The target was a DNA-binding domain-containing protein from Moabitevirus, possibly just one domain of it, with the sequence: MNSFAGKLAIEGSFLADELELSVREQDHHFEEYRRHNADVNVLAKRQREIMHLHGIAECLDRGVLAEEIAYYLDAPVSEIEEKIEKIKSFK

The starting design was an 87-residue minibinder: MSNLSEEERKIIKNFRKDLMSKIEDIASDKKLSPEETKEKLFKLLSDHYKKIKSYPEINEILHGILIYAGGEAYEYLFEVLKKEAKQ

Here is the predicted structure of the unmutated complex.
Amino acid sequence: MNSFAGKLAIEGSFLADELELSVREQDHHFEEYRRHNADVNVLAKRQREIMHLHGIAECLDRGVLAEEIAYYLDAPVSEIEEKIEKIKSFK
Amino acid sequence: MSNLSEEERKIIKNFRKDLMSKIEDIASDKKLSPEETKEKLFKLLSDHYKKIKSYPEINEILHGILIYAGGEAYEYLFEVLKKEAKQ
């Protein structure tokens, strides 16, 4: 599988194809927060970024260009282009 | 390849807009307990996930948008948990 989304999954990105697995992952992070007093801001920002990259990668796999992705996500094109470069760096 | 019609592009944009508006409404509702906030956000995402199958031509795009928006919802949940821990 050579799709952008597939590469992200192979690299161990913490995203599920279905929301049910994502719910279990979020519950796990909540328990870690309560037990280990982890820095919630660091964890939340890492998970948010991973989910952003996964979502953009699925749009890329469907053939949507950076400018159109930015339009749909209401985000600057430069921001989407930076995230696309991160996605491409996974091998 | 993207062969999206004007109507399909509108559906995609409206899907994202509706989703984000409802996430923000839930995240900003100070009457909700942290557990209620979690329940409502997960139900919102799950309900939108089920709707994706209604749009077979663009389901991958809608799923990508749902995952992206899930990142925002996830961050809000951690902010809520942070406030709970300080009490």
């Amino acid at each position: 599988m050579n799709s952008f989304a597939g590469k992200l999954a192979i690299e161990g990105s913490f995203l599920a194809d279905e929301l049910e697995l994502s719910v279990r992952e979020q519950d796990h992070h909540f328990e870690e927060y309560r037990r280990h007093n982890a820095d919630v801001n660091v964890l939340a920002k890492r998970q948010r970024e991973i989910m952003h990259l996964h979502g953009i990668a699925e749009c890329l796999d469907r053939g949507v260009l950076a400018e159109e992705i930015a339009y749909y996500l209401d985000a600057p094109v430069s921001e989407i282009e930076e995230k696309i470069e991160k996605i491409k760096s996974f091998k | 390849m993207s062969n999206l019609s004007e109507e399909e592009r509108k559906i995609i944009k409206n899907f994202r807009k509706d989703l984000m508006s409802k996430i923000e409404d839930i995240a900003s509702d100070k009457k909700l307990s942290p557990e209620e906030t979690k329940e409502k956000l997960f139900k919102l995402l799950s309900d939108h996930y089920k709707k994706i199958k209604s749009y077979p031509e663009i389901n991958e795009i809608l799923h990508g948008i749902l995952i992206y928006a899930g990142g925002e919802a996830y961050e809000y949940l951690f902010e809520v948990l942070k406030k709970e821990a300080k009490q």

The site was a largely helical face of the target, mixing hydrophobic residues such as L19, M51, V64, Y72 and L73 with charged ones such as R48, E58, R62 and E68. The binder laid its third helix across this face, with its first helix beside target Y71 and Y72 and its second near target L19 and V23. Every structure and outcome here was computed, so the comparisons are predictions of binding with no measurement behind them.

The first step was M1S, in the binder's N-terminal loop, and predicted affinity rose. The methionine had only grazed target R62 and G63, and the serine made no lasting contact in this model, so the contacts did not explain the gain. M1S was carried into the running best.

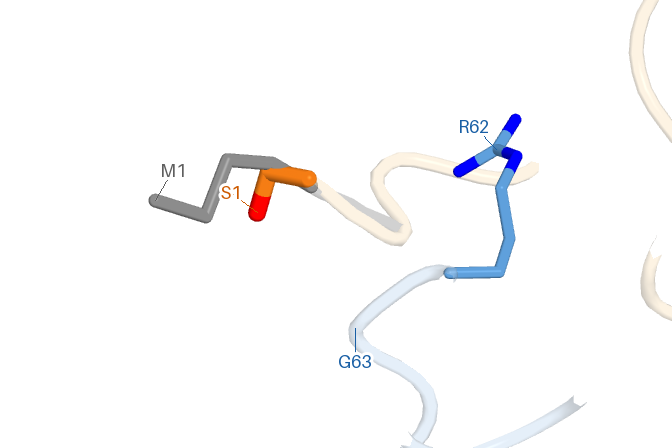
M1S beside target R62 and G63, with the old side chain in gray, the new one in orange and the target's residues in blue. These views use one predicted model apiece and draw its polar contacts as dashes; the description keeps to bonds found in a majority of the models.

Next, Y74D and E75Y were made together in the third helix, and the result was more likely to bind, by the model. Binder Y74 had rested against target Q47, whereas the aspartate hydrogen-bonded to target S22. Binder E75 had formed a salt bridge with target R48; the tyrosine gave that up and lay across target A44, K45 and R48. Lysine and arginine have long aliphatic stems that suit an aromatic ring, which may have repaid the lost charge pair. Neither mutation could be credited alone, and both joined the running best.

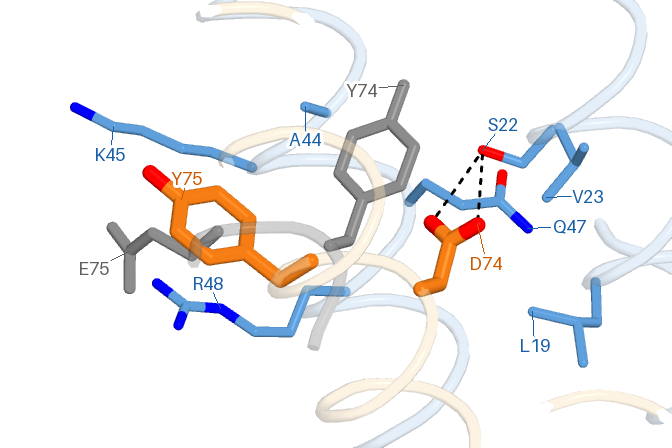
Y74D and E75Y, with target residues including S22, A44, K45, Q47 and R48.

K82E, near the end of the third helix, left predicted affinity about where it was. The lysine had brushed target N37 and N41, and the glutamate only brushed N41. With so little contact, the sign of the charge apparently mattered little, and the running best kept K82.

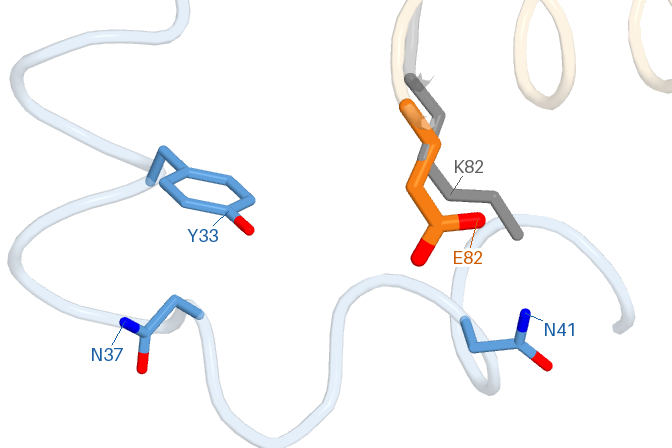
K82E near target Y33, N37 and N41.

L77K, in the same helix, brought a predicted loss. The leucine had been in light contact with target V23, while the lysine found no steady partner. The binder also shifted on the target, and its F78 came away from target N41. The leucine may have helped seat this part of the helix in a way a charged side chain could not, and it was retained.

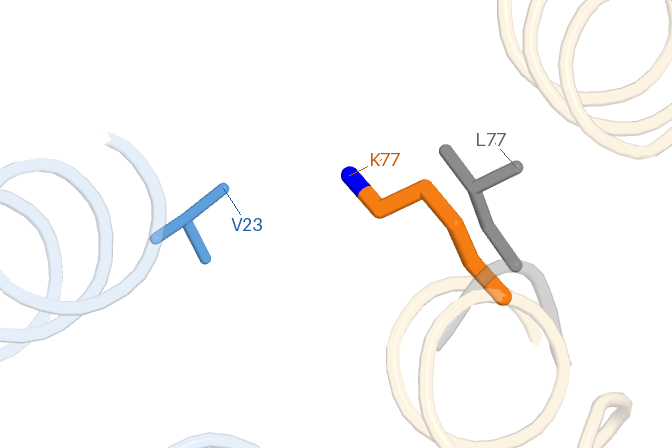
L77K next to target V23.

Pairing K13M in the first helix with Y75E in the third gave a design expected to be a much weaker binder. The methionine kept the lysine's contact with target Y71 and added Y72, although binder R16 stopped packing against target L73. The glutamate restored the salt bridge to target R48 but no longer covered A44 and K45. This hinted that covering the patch was worth more than pairing with its charge, though K13M could have shared the blame. Neither was kept.

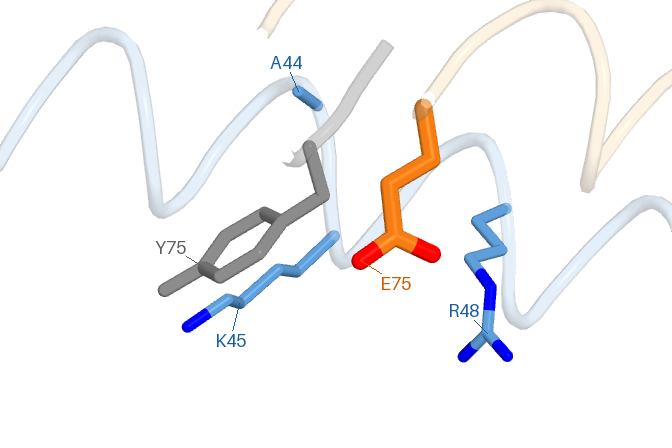
Y75E against target A44, K45 and R48.

With I61L and F78N, both in the third helix, predicted affinity fell sharply. The isoleucine had sat against target R62 and V64, and the leucine met C59, V64 and Y72 instead. Binder F78 had spanned target V40, N41 and A44, but the small, polar asparagine scarcely reached A44. Binder I65 picked up target L73, while binder Y75 lost A44 and K45, so removing one ring may have unsettled its neighbour. The running best was unchanged.

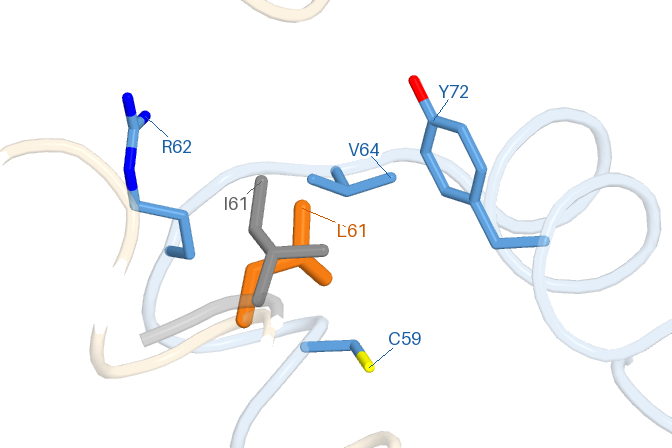
I61L among target C59, R62, V64 and Y72.

S2T in the N-terminal loop, combined with Y75R, produced a large predicted loss. The threonine kept the serine's contact with target V64 and added G63. The arginine still touched target R48, but it left A44 and K45 uncovered and put two positive charges close together. Lost packing and repulsion at position 75 seemed the likelier cause, though the two mutations were not separated. Both were dropped.

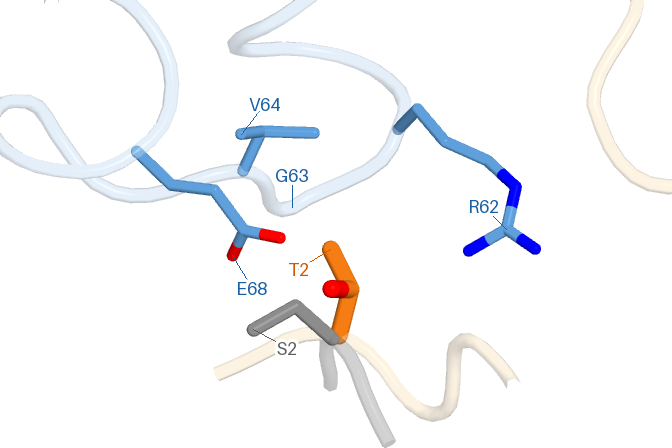
S2T beside target R62, G63, V64 and E68.

The following step combined S2V with K82E, and the design was about as likely to bind as the running best, by the model. Where the serine had touched target V64, the valine lay against both G63 and V64 and made a backbone-to-backbone hydrogen bond with G63. Binder E82 this time hydrogen-bonded to target N41, which the lysine had only skimmed. These extra contacts yielded no clear predicted benefit, and the pair was not adopted.

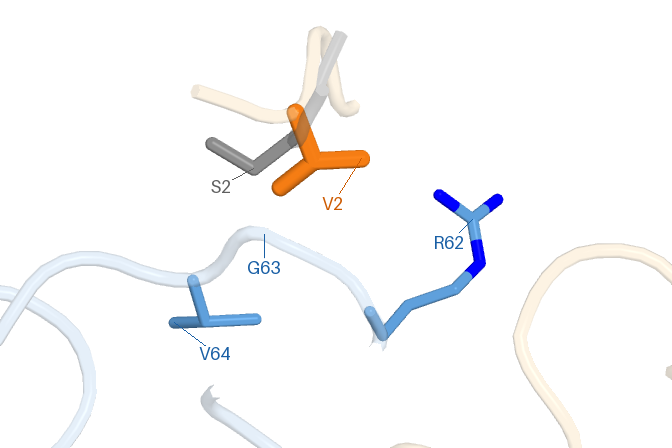
S2V near target R62, G63 and V64, with the old binder overlaid on the new pose.

Y75N and K86R, both in the third helix, made the design less likely to bind, by the model. The asparagine held on to target R48 alone. At the helix's tip, the lysine had hardly touched target Y33, and the arginine had no stable contact. Glutamate, arginine and asparagine at position 75 had now all given up target A44 and K45, each in a design with a predicted loss. Each came with a second mutation, but the pattern pointed to the value of the tyrosine ring. The running best stood.

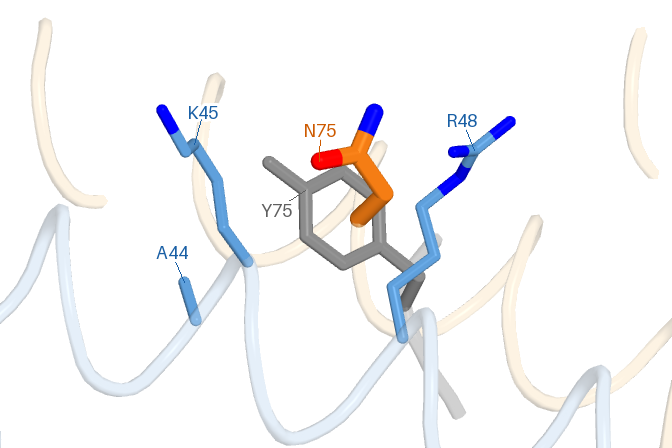
Y75N facing target A44, K45 and R48.

I61L was then tried by itself, and predicted affinity fell. The leucine kept target R62 and V64 and added C59, yet binder S2 lost target V64 and binder R16 lost its packing on target L73. Leucine and isoleucine are the same size but branch differently, so shape probably mattered here, and I61 stayed. The drop was smaller than with F78N alongside, suggesting that removing the phenylalanine had carried its own cost.

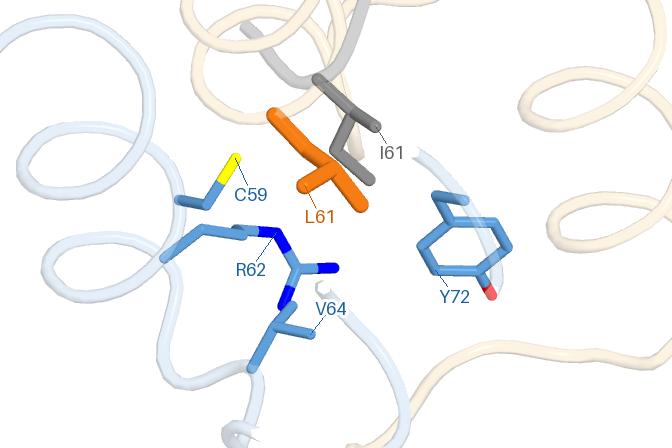
I61L with target C59, R62, V64 and Y72.

E60Y with E72N, again in the third helix, was far less likely to bind, by the model. Binder E60 had lain loosely by target E58 and R62, and the tyrosine packed against R62 and V64. The asparagine preserved binder E72's hydrogen bond to target H52. New contacts appeared elsewhere, including binder I67 with target E58, but binder E57 lost its backbone hydrogen bond to target R62, and binder S2 and R16 again lost their packing. Removing acidic residues near target arginines may have hurt, though the cost could not be assigned to either mutation. Both were discarded.

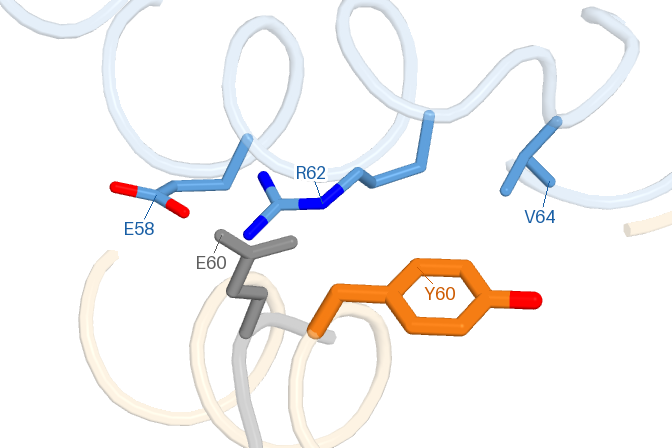
E60Y beside target E58, R62 and V64.

R9E in the first helix and L45W in the second together caused a steep predicted loss. Binder R9 had formed a salt bridge with target E68 and leaned on Y72; the glutamate instead set a negative charge beside E68. Binder L45 had packed against target L19, while the bulkier tryptophan made no steady contact with the target. The backbone hydrogen bond from binder G64 to target E58 also disappeared. Either repulsion or poor fit could have been responsible, and neither mutation was kept.

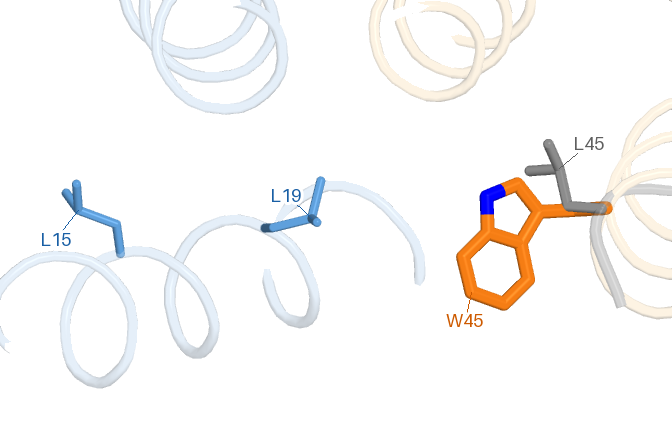
L45W near target L15 and L19.

When K13F was combined with I67Y, predicted affinity dropped a long way. The phenylalanine touched target Y71, as the lysine had. Binder I67, in the third helix, had nestled against target M51, H54 and G55; the tyrosine left M51 and reached L15 and E58. Contacts along the first helix rearranged too, with binder R16 losing both its packing and its hydrogen bond at target L73. A glycine leaves a shallow hollow on a helix, and the one at target G55 may have suited isoleucine better than a long ring, although K13F was not ruled out. The running best was retained.

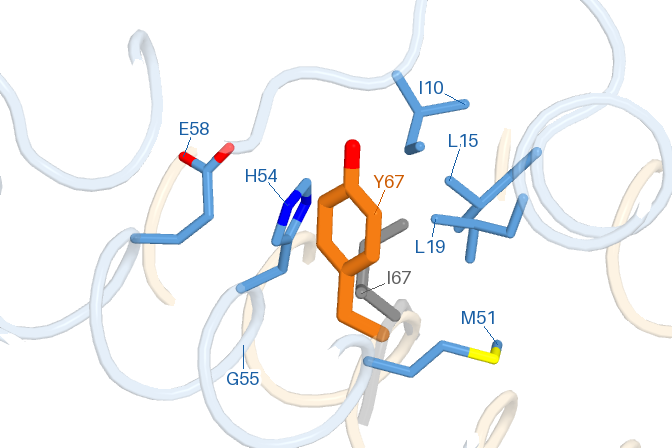
I67Y among target residues including L15, M51, H54, G55 and E58.

S2V returned alongside R16S in the first helix, and this design was expected to be a stronger binder. The valine again added packing and a backbone hydrogen bond at target G63 to the serine's contact with V64. Binder R16 had lain on target Y72 and L73 and hydrogen-bonded to the L73 backbone, whereas the short serine bonded to the backbone of Y72. Binder K13 gained target Y72 and binder I65 gained L73, while binder R9 lost Y72. Since S2V had shown no clear benefit with K82E, R16S may have contributed by making room for its neighbours, but it was never tested alone. Both entered the running best.

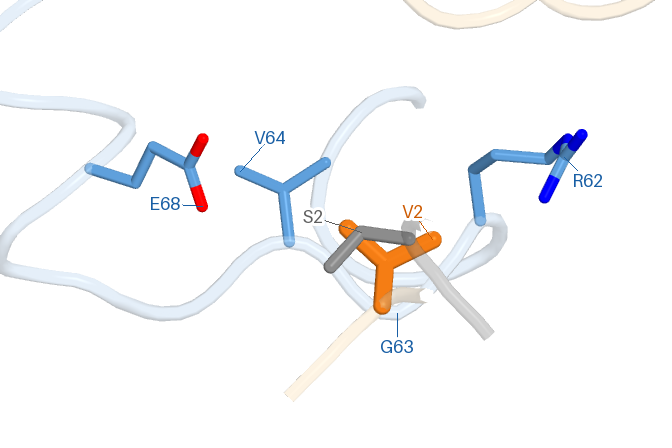
S2V against target R62, G63, V64 and E68.

K86A, at the tip of the third helix, made no appreciable difference to predicted affinity. Neither lysine nor alanine held a contact with the target, as expected of a position outside the interface. The running best kept K86.

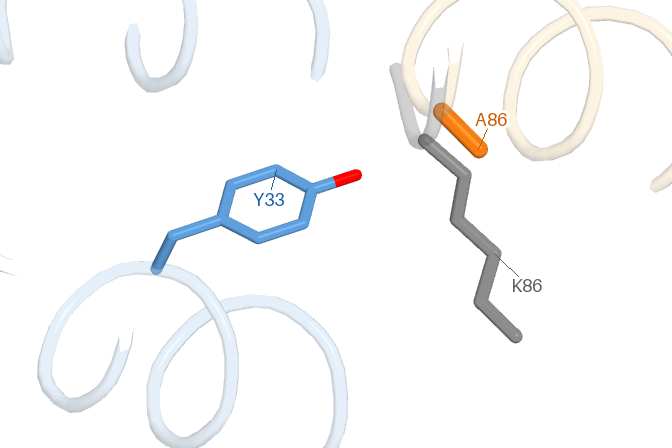
K86A near target Y33, with the old binder overlaid on the new pose.

F42A, in the second helix, left the design about equally likely to bind, by the model. The phenylalanine had packed against target L19 and E20, and the alanine lost both. A visible contact was thus apparently dispensable, for reasons the contacts alone did not reveal. F42 remained in the running best.

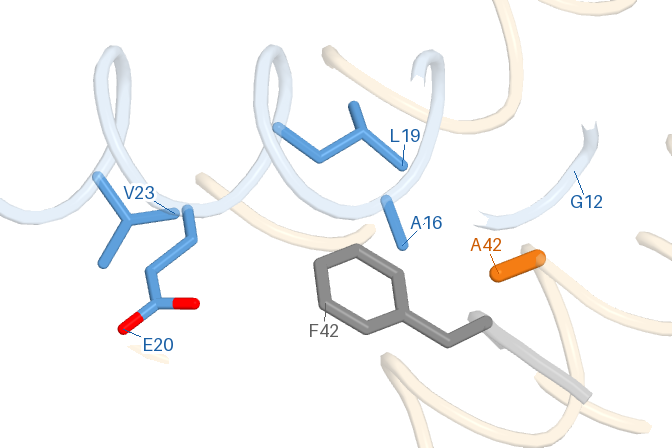
F42A opposite target residues including L19, E20 and V23.

G71W, in the middle of the third helix, was expected to give a far weaker binder. The glycine had sat just within reach of target R48, M51 and H52, and the tryptophan pushed in against A16, Q47 and M51. Binder E72 gained packing on target H52, but binder F42 lost target L19 and binder E60 lost its salt bridge with target R62. The ring probably crowded a spot where the two proteins approached closely, and the glycine stayed.

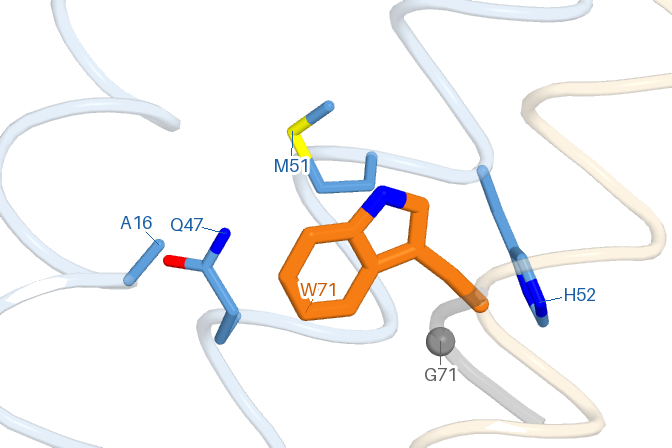
G71W among target A16, Q47, M51 and H52.

The best design overall carried M1S, S2V, R16S, Y74D and E75Y. It was far more likely to bind than the start, by the model, and its interface was predicted with confidence. Its sequence was: SVNLSEEERKIIKNFSKDLMSKIEDIASDKKLSPEETKEKLFKLLSDHYKKIKSYPEINEILHGILIYAGGEADYYLFEVLKKEAKQ

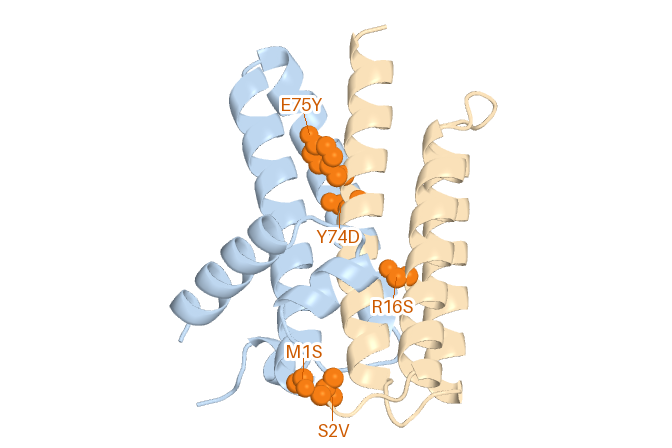
The whole final complex, with the target in pale blue, the binder in pale orange and the side chains that differ from the start as orange spheres.

Against this target, the predictions favored a closely fitted third helix. That meant isoleucine at binder position 61 against target R62 and V64, a compact hydrophobe at 67 over target M51, H54 and G55, little bulk at 71 and leucine at 77 by target V23. They also favored aromatic rings at binder 75, across target A44, K45 and R48, and at 78, over target V40, N41 and A44. Binder Y68 on target H52, I56 and L73, and binder H63 on target E58, were present at both start and finish but never varied.

Around that core, the favored design placed binder R9 against target E68, binder E60 and E72 against target R62 and R48, and binder D74 against target S22. It had serine at binder positions 1 and 16, and valine at 2 along the target's G63 loop. Many of these preferences rested on paired mutations and remained inferences, while binder positions 42, 82 and 86 tolerated the changes tried. The predictions argued against like charges beside target R48 or E68, polar replacements at binder 75, 77 or 78, and large rings at binder 45, 67 or 71.